# Editing a nanobody against ClpS

The target is the ATP-dependent Clp protease adapter protein ClpS, from Pseudomonadota.

Target sequence: MPDEPPVPPVKPPTQPARDGGAGGAVVAERKAQRVKPPSLYQVVLLNDDYTPMEFVVMVLQHYFQRDLETATHIMLKIHHEGRGVCGVYPKDVAATKVELVLAAARRDGHPLQCIMEAA

Starting nanobody, numbered sequentially along the chain: EVQLLESGGGEVQPGGSLRLSCAASGFRIRFAAMSWYRQAPGKQREWVSTISVEGDTSYAESVKGRFTISRDNAKNTLYLQMSSLRAEDTAVYYCAANTGWGRAPLYGEPPRNLYWGQGTLVTVKP

In silico complex, binder last:
Amino acid sequence: MPDEPPVPPVKPPTQPARDGGAGGAVVAERKAQRVKPPSLYQVVLLNDDYTPMEFVVMVLQHYFQRDLETATHIMLKIHHEGRGVCGVYPKDVAATKVELVLAAARRDGHPLQCIMEAA
Amino acid sequence: EVQLLESGGGEVQPGGSLRLSCAASGFRIRFAAMSWYRQAPGKQREWVSTISVEGDTSYAESVKGRFTISRDNAKNTLYLQMSSLRAEDTAVYYCAANTGWGRAPLYGEPPRNLYWGQGTLVTVKP
Repeated sequence: MPDEPPVPPVKPPTQPARDGGAGGAVVAERKAQRVKPPSLYQVVLLNDDYTPMEFVVMVLQHYFQRDLETATHIMLKIHHEGRGVCGVYPKDVAATKVELVLAAARRDGHPLQCIMEAA
Repeated sequence: EVQLLESGGGEVQPGGSLRLSCAASGFRIRFAAMSWYRQAPGKQREWVSTISVEGDTSYAESVKGRFTISRDNAKNTLYLQMSSLRAEDTAVYYCAANTGWGRAPLYGEPPRNLYWGQGTLVTVKP
């Protein structure tokens, strides 16, 4: 067999650092005290091995209204740390953004995972 | 559609210099790890140099100090400045791009996010 694939070296953040519970389209709510649900949720993108970096930047620009510099920073954070916060929204808005991002990713054949969490 | 088109190859005397270019289309190279590889006749393709998304550069030991990788994100073009060329540098030079998050596909997985140019020939005359 040839030597290793001709893949350029990348920074060594490990992809397996994600929570193992996400199946893609799942909306994750953190259970706190049951007296009052959280009013704000953060929308989070998770690292994976296959989604192109430029697609992640496009998602951040188009769905989260981030400028190119900020979108690039968040994309690199996702790559290095395993996850990155895209924005913080009321529950219904956060849920809509998760749905739109997942639909866009699947349309283009990408396994990108997007979740929401109590802020 | 992703394409990589190398240019700048040719014949050069030992000790001479060449600059290779790789024009990319279909993606922005600022969001890819970009590399040069080379293949001499009858040999395996070997890694030469890489510039990461963050701009960090690395080099094969055989070219360190003689070759410089750089990019122009506005022109979407990758470069390899080669100096102090030797006969053993004679090869077809390939531009490569990894547009994904960086791991090689596992055996049996289809290749994704990895793209190659068609190559440009560099000949260092004896």

All the complexes here are computed models, and the binding outcomes are predictions drawn from them, not measurements.

## CDR3 and the edge of CDR1

Is predicted binding preserved, improved or reduced following Trp101Pro? Greatly reduced. In the starting design, this CDR3 tryptophan rests against the target's Met75 and His79, whereas the mutant has no reliable placement. Proline removes a broad surface and a backbone NH while restricting the loop, any of which could matter.

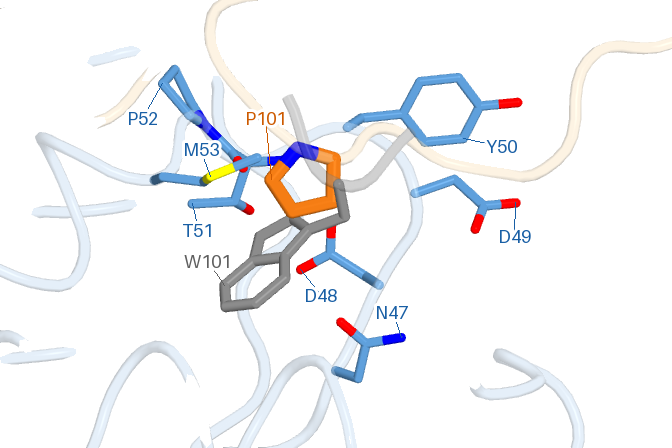
Trp101Pro overlaid on the earlier pose, with the old side chain gray, the new one orange and target residues Asn47 to Met53 blue. These views use one predicted model apiece and draw its polar contacts as dashes; some don't hold up in repeat predictions, and the text doesn't count them.

Relative to the running best, still the starting design, is Ser35Glu a tighter or a looser binder? Far looser, by prediction. Ser35 in CDR1 has no steady contact with ClpS, so lost contacts cannot explain why the mutant fails to dock convincingly. A longer, charged side chain may disturb the nanobody's own packing.

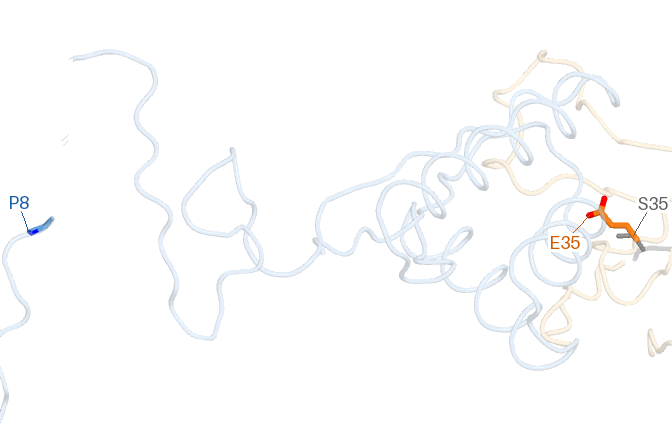
Ser35Glu, shown with target Pro8.

What do Thr99Arg and Arg103Lys together do to target engagement? They probably strengthen it, and both CDR3 edits carry forward. The pose shifts, with Arg99 keeping the backbone hydrogen bond to target Met53 and adding a salt bridge to target Glu54. Lys103 gives up the arginine's packing and hydrogen bond with target Tyr50. This mutant alone cannot tell us which edit helps.

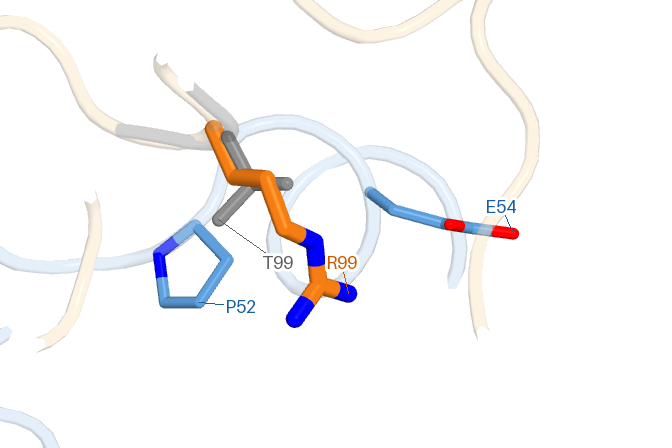
Thr99Arg beside target Pro52 and Glu54.

## The pocket around binder position 101

Does Trp101Leu preserve, improve or reduce binding? It improves predicted binding and joins the running best. The tryptophan had been touching target Asn47, Asp48, Met53, Met75 and His79, its backbone bonded to Asp49. In a shifted pose, leucine nestles against target Asn47, Val56, Met75 and Ile78, with backbone hydrogen bonds to Thr51 and His79.

Elsewhere, binder Gly102 gains a backbone bond to target Asp48, while binder Glu54 and Lys103 settle against target His80 and His79, respectively. The smaller hydrophobic side chain seems to seat the whole loop better.

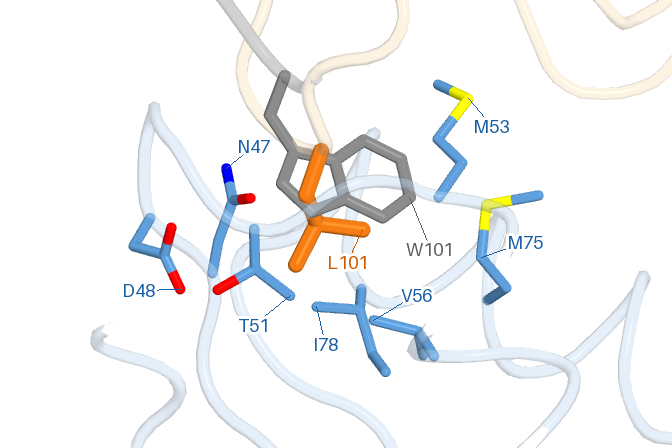
Trp101Leu among target Asn47, Thr51, Val56, Met75 and Ile78.

Is the Leu101Ile mutant tighter or looser than the running best? Neither: predicted affinity is about the same, and leucine stays. Isoleucine keeps the backbone bonds and the hydrophobic contacts with target Val56, Met75 and Ile78, trading Asn47 for packing against Asp48, Thr51, Met53 and His79. The pocket apparently accepts either shape at this size.

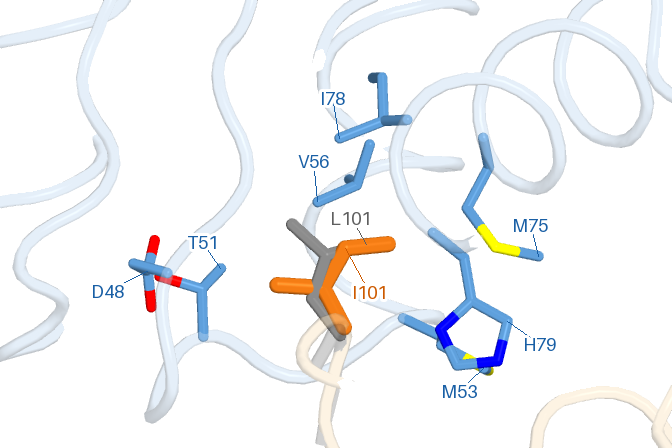
Leu101Ile among target Asp48, Met53, Val56, Met75 and Ile78.

## CDR1 against the target's helices

What should we expect from Phe31His? Probably much weaker engagement. The binder's Phe31 lies against target Glu54, Val57 and Thr72, and with histidine the model finds no dependable pose. A smaller, more polar ring is plausibly a poor partner for the nonpolar parts of this patch.

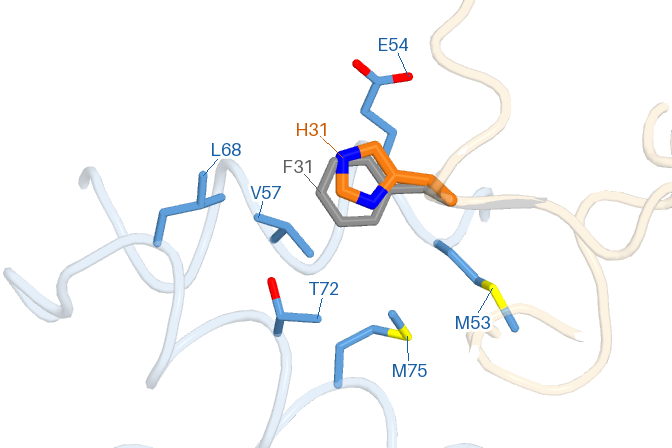
Phe31His overlaid on the earlier pose, near target Glu54, Val57 and Thr72.

## CDR3 along the target's Tyr50 loop

Is binding preserved, improved or reduced after Arg112His? It is predicted to be preserved, and the running best keeps arginine. Both side chains lean on target Tyr50, suggesting that this contact needs some surface to pack with more than it needs a positive charge.

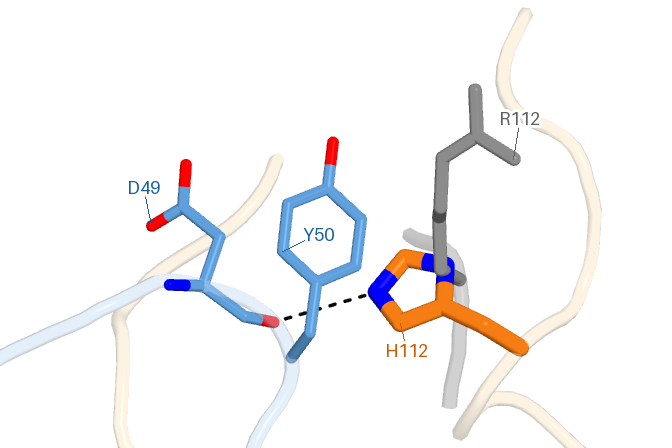
Arg112His beside target Asp49 and Tyr50.

Does combining Leu101Ser with Arg112Met give a tighter or a looser binder? A much looser one, the model predicts. Leu101 had filled the hydrophobic pocket and Arg112 had touched target Tyr50, but the mutant cannot be placed with confidence. Small, polar serine is the natural suspect because it would leave the pocket underfilled, although neither edit is tested alone.

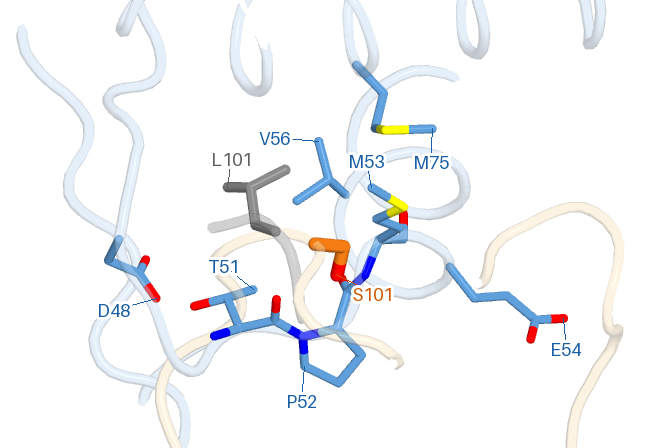
Leu101Ser overlaid on the earlier pose, near target Thr51, Met53, Val56 and Met75.

What is the consequence of Gly100Ser for engagement? Probably a stronger hold, and this mutant becomes the running best. Glycine only grazes target Asp49, Thr51, Pro52 and Met53. Serine hydrogen-bonds to the backbone of target Asp49 and rests against Tyr50, so a small polar side chain appears to put unused space to work.

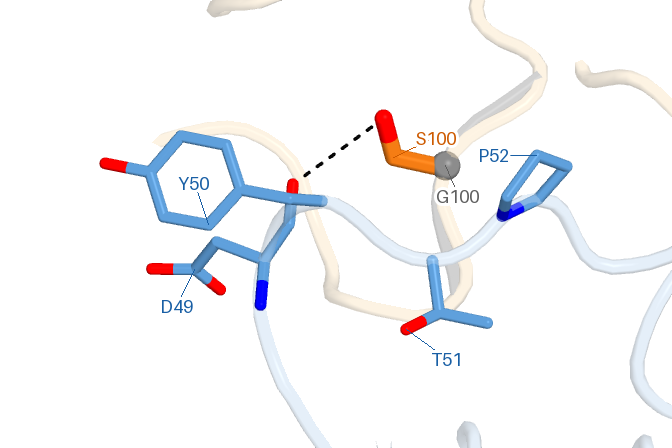
Gly100Ser beside target Asp49, Tyr50, Thr51 and Pro52.

Following Leu101Phe, is binding preserved, improved or reduced? Reduced, in the prediction. Phenylalanine keeps leucine's contacts and also reaches target Asp48, Thr51, Met53 and Leu112. However, binder Gly102 loses its hydrogen bond to target Asn47, and binder Lys103 loses its bond to target His80. The ring may gain its extra packing by nudging its neighbors out of place.

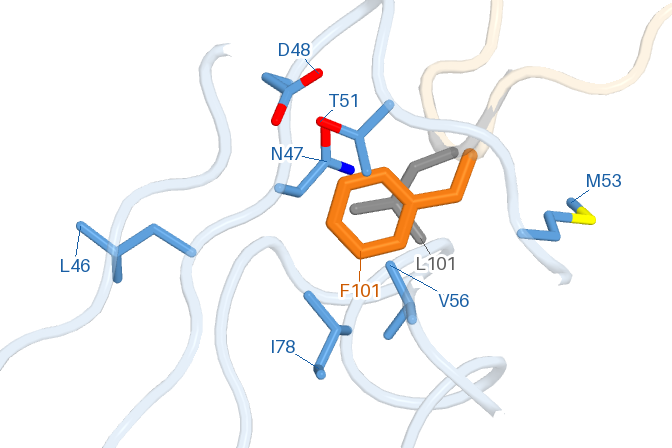
Leu101Phe among target Leu46, Asn47, Met53, Val56 and Ile78.

Is the reversion Arg99Thr tighter or looser than the running best? It is predicted to be far looser, with no trustworthy pose. This isolates Arg99 as important in the current design, though the contacts do not say why. Its earlier salt bridge is no longer seen, and threonine could also make the remaining backbone bond to target Met53.

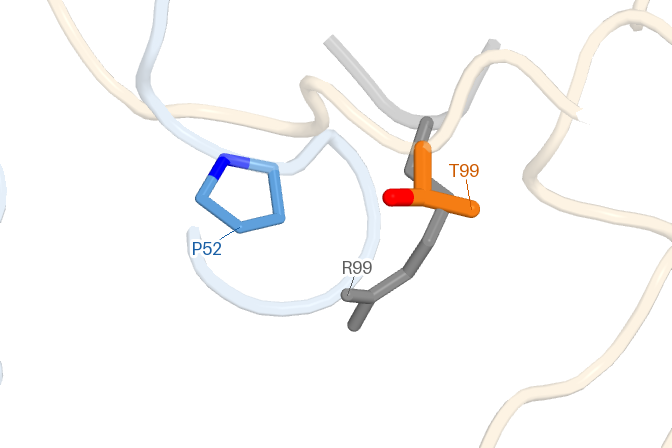
Arg99Thr overlaid on the earlier pose, beside target Pro52.

## Around the target's His80 and Glu54

How would Phe27Arg with Glu54His affect engagement? It probably weakens sharply, and no convincing complex emerges. In CDR1, Phe27 had only brushed the target's Glu54. The binder's own Glu54, in CDR2, had packed against target Leu76 and His80 and hydrogen-bonded to the latter. Either losing that bond or disturbing CDR1 could be responsible.

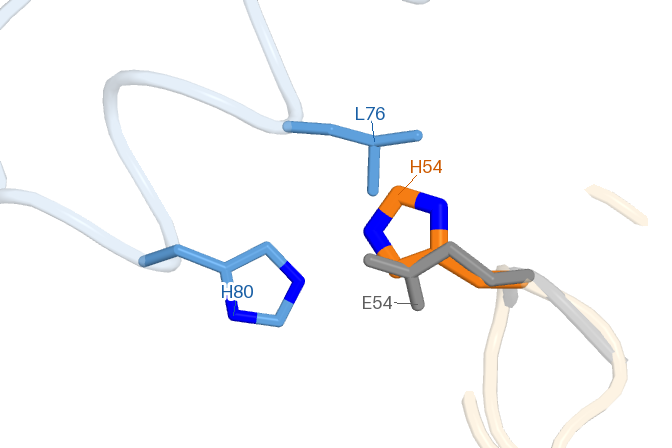
Binder Glu54His overlaid on the earlier pose, near target Leu76 and His80.

Do Gly102Asp and Lys103Tyr together preserve, improve or reduce binding? They greatly reduce predicted binding and leave the pose uncertain. The backbone of Gly102 had bonded to target Asn47 and Asp48, while Lys103 had lain against target His79 and His80, hydrogen-bonding to His80. Aspartate might be repelled by target Asp48, or tyrosine might fit poorly, but the effects cannot be separated.

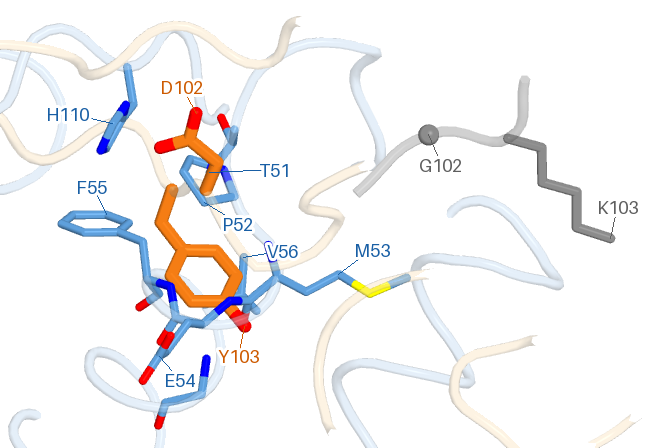
Gly102Asp and Lys103Tyr overlaid on the earlier pose, with target Thr51 to Val57 and His110.

Does Phe27Leu make the nanobody tighter or looser? Neither, as computed affinity roughly matches the running best, which keeps phenylalanine. The faint contact with target Glu54 disappears, while binder Arg99 and Leu101 pick up packing against target Pro52 and Thr51, respectively. An aromatic ring seems unnecessary at position 27.

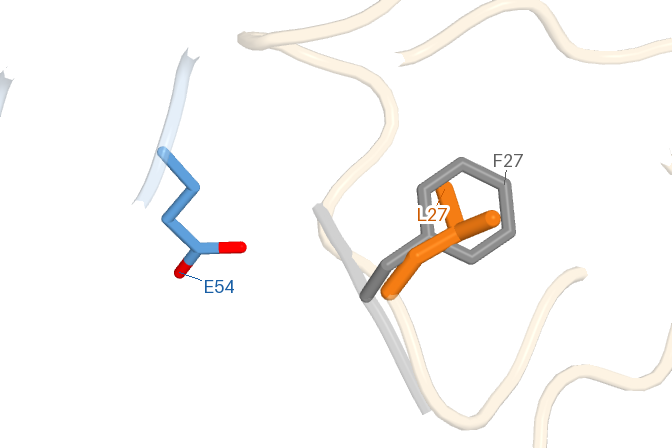
Phe27Leu near target Glu54.

## Polar contacts in CDR3 and CDR2

What does Ser100Thr mean for engagement? Probably no real change, so serine stays. Threonine keeps the hydrogen bond to the backbone of target Asp49 and the contact with Tyr50, and adds packing against Asp49. The hydroxyl that both side chains share is likely the useful feature.

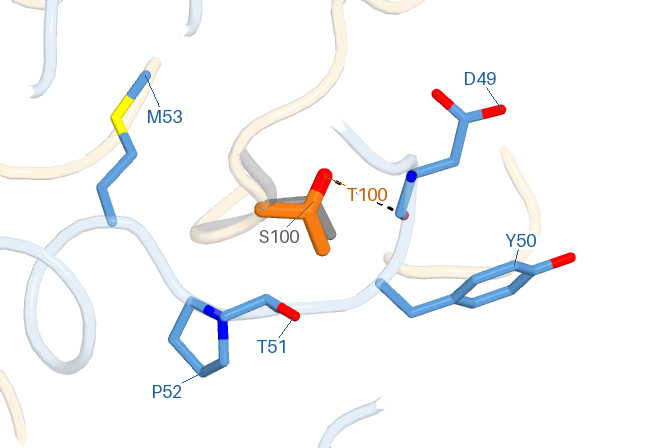
Ser100Thr alongside target Asp49 to Met53.

Is binding preserved, improved or reduced by the binder edit Glu54Leu? The model says reduced. Leucine still touches target Leu76 but loses glutamate's packing and hydrogen bond with His80. Binder Lys103 also stops packing against that histidine, and binder Arg28 loses its salt bridge to target Glu54. Hydrophobic contact alone seems unable to replace the polar link.

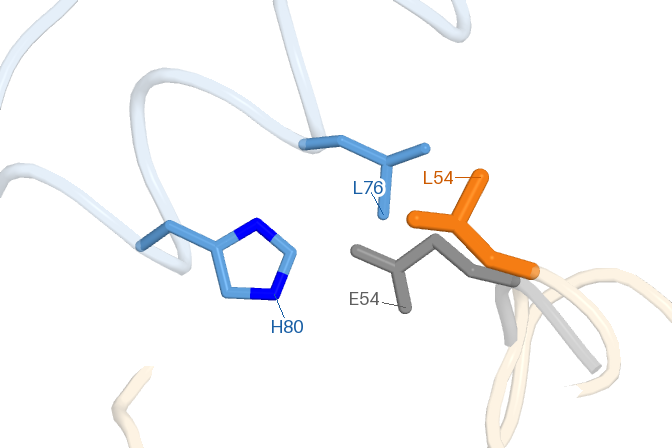
Binder Glu54Leu beside target Leu76 and His80.

With Arg30Trp and Glu54Asn, is the nanobody tighter or looser than the running best? It is expected to be looser. Arg30 in CDR1 had skimmed target Leu68 and Thr72, and tryptophan finds no lasting contact. Asn54 hardly reaches target His80, losing the hydrogen bond and the packing against Leu76, though binder Phe31 gains contact with target Met75. Asparagine may be too short, but tryptophan could share the blame.

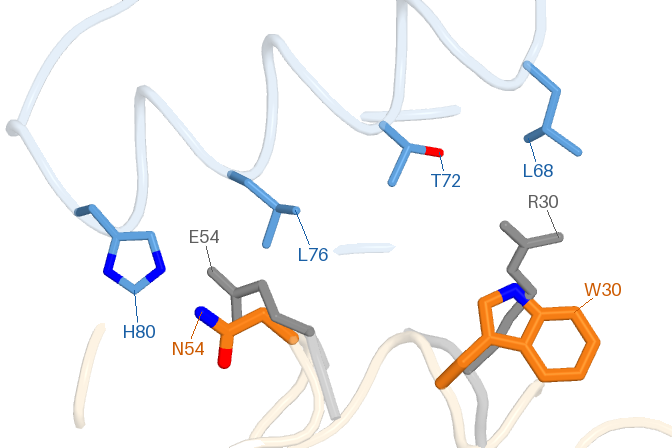
Arg30Trp and Glu54Asn with target Leu68, Thr72, Leu76 and His80.

What happens to engagement with Asn113Leu? It probably becomes much weaker. Asn113 in CDR3 hydrogen-bonds to the backbone of target Asp49, which leucine's side chain cannot do. Leucine instead meets target Pro52 in a shifted pose, where binder Arg28 loses its salt bridge and binder Gly102 its bond to target Asn47. The asparagine may help align the wider interface.

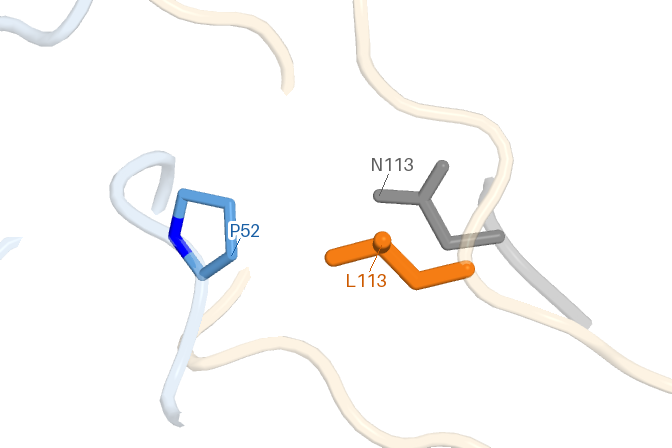
Asn113Leu near target Pro52, with the old binder overlaid on the new pose.

## The interface as a whole

The best design overall carries Thr99Arg, Gly100Ser, Trp101Leu and Arg103Lys. Its interface is modeled with confidence, and it is predicted to bind far better than the starting nanobody.

Its sequence: EVQLLESGGGEVQPGGSLRLSCAASGFRIRFAAMSWYRQAPGKQREWVSTISVEGDTSYAESVKGRFTISRDNAKNTLYLQMSSLRAEDTAVYYCAANRSLGKAPLYGEPPRNLYWGQGTLVTVKP

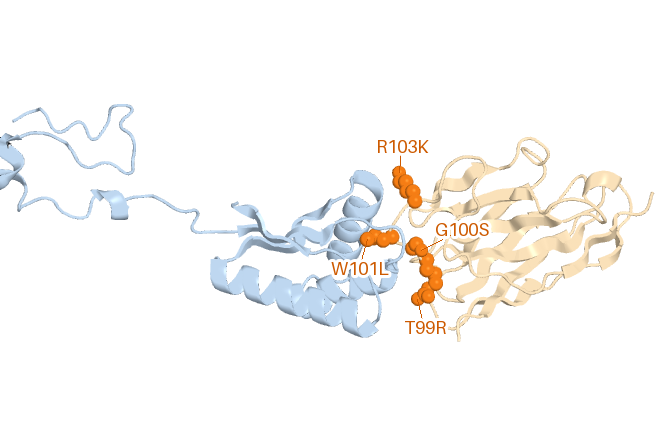
The final complex, with ClpS pale blue, the nanobody pale orange and side chains that differ from the start as orange spheres.

The predictions favor a medium-sized aliphatic side chain, leucine or isoleucine, at binder position 101, facing target Val56, Met75 and Ile78. Aromatic rings do less well there, and proline does very poorly. Around this anchor, they favor hydrogen bonds to the target's Asn47 to Met53 stretch, supplied by the binder's Arg99, serine or threonine at 100, Gly102 and Asn113.

On the flanks, the favored binder keeps Phe31 against the target's helices, Arg28 paired with target Glu54, and its own Glu54 and Lys103 bonded to target His80. Binder positions 27 and 112 tolerate leucine and histidine, respectively. The models argue against histidine at 31, glutamate at 35 and a return to threonine at 99, and against trading the hydrogen-bonding side chains at 54 or 113 for leucine.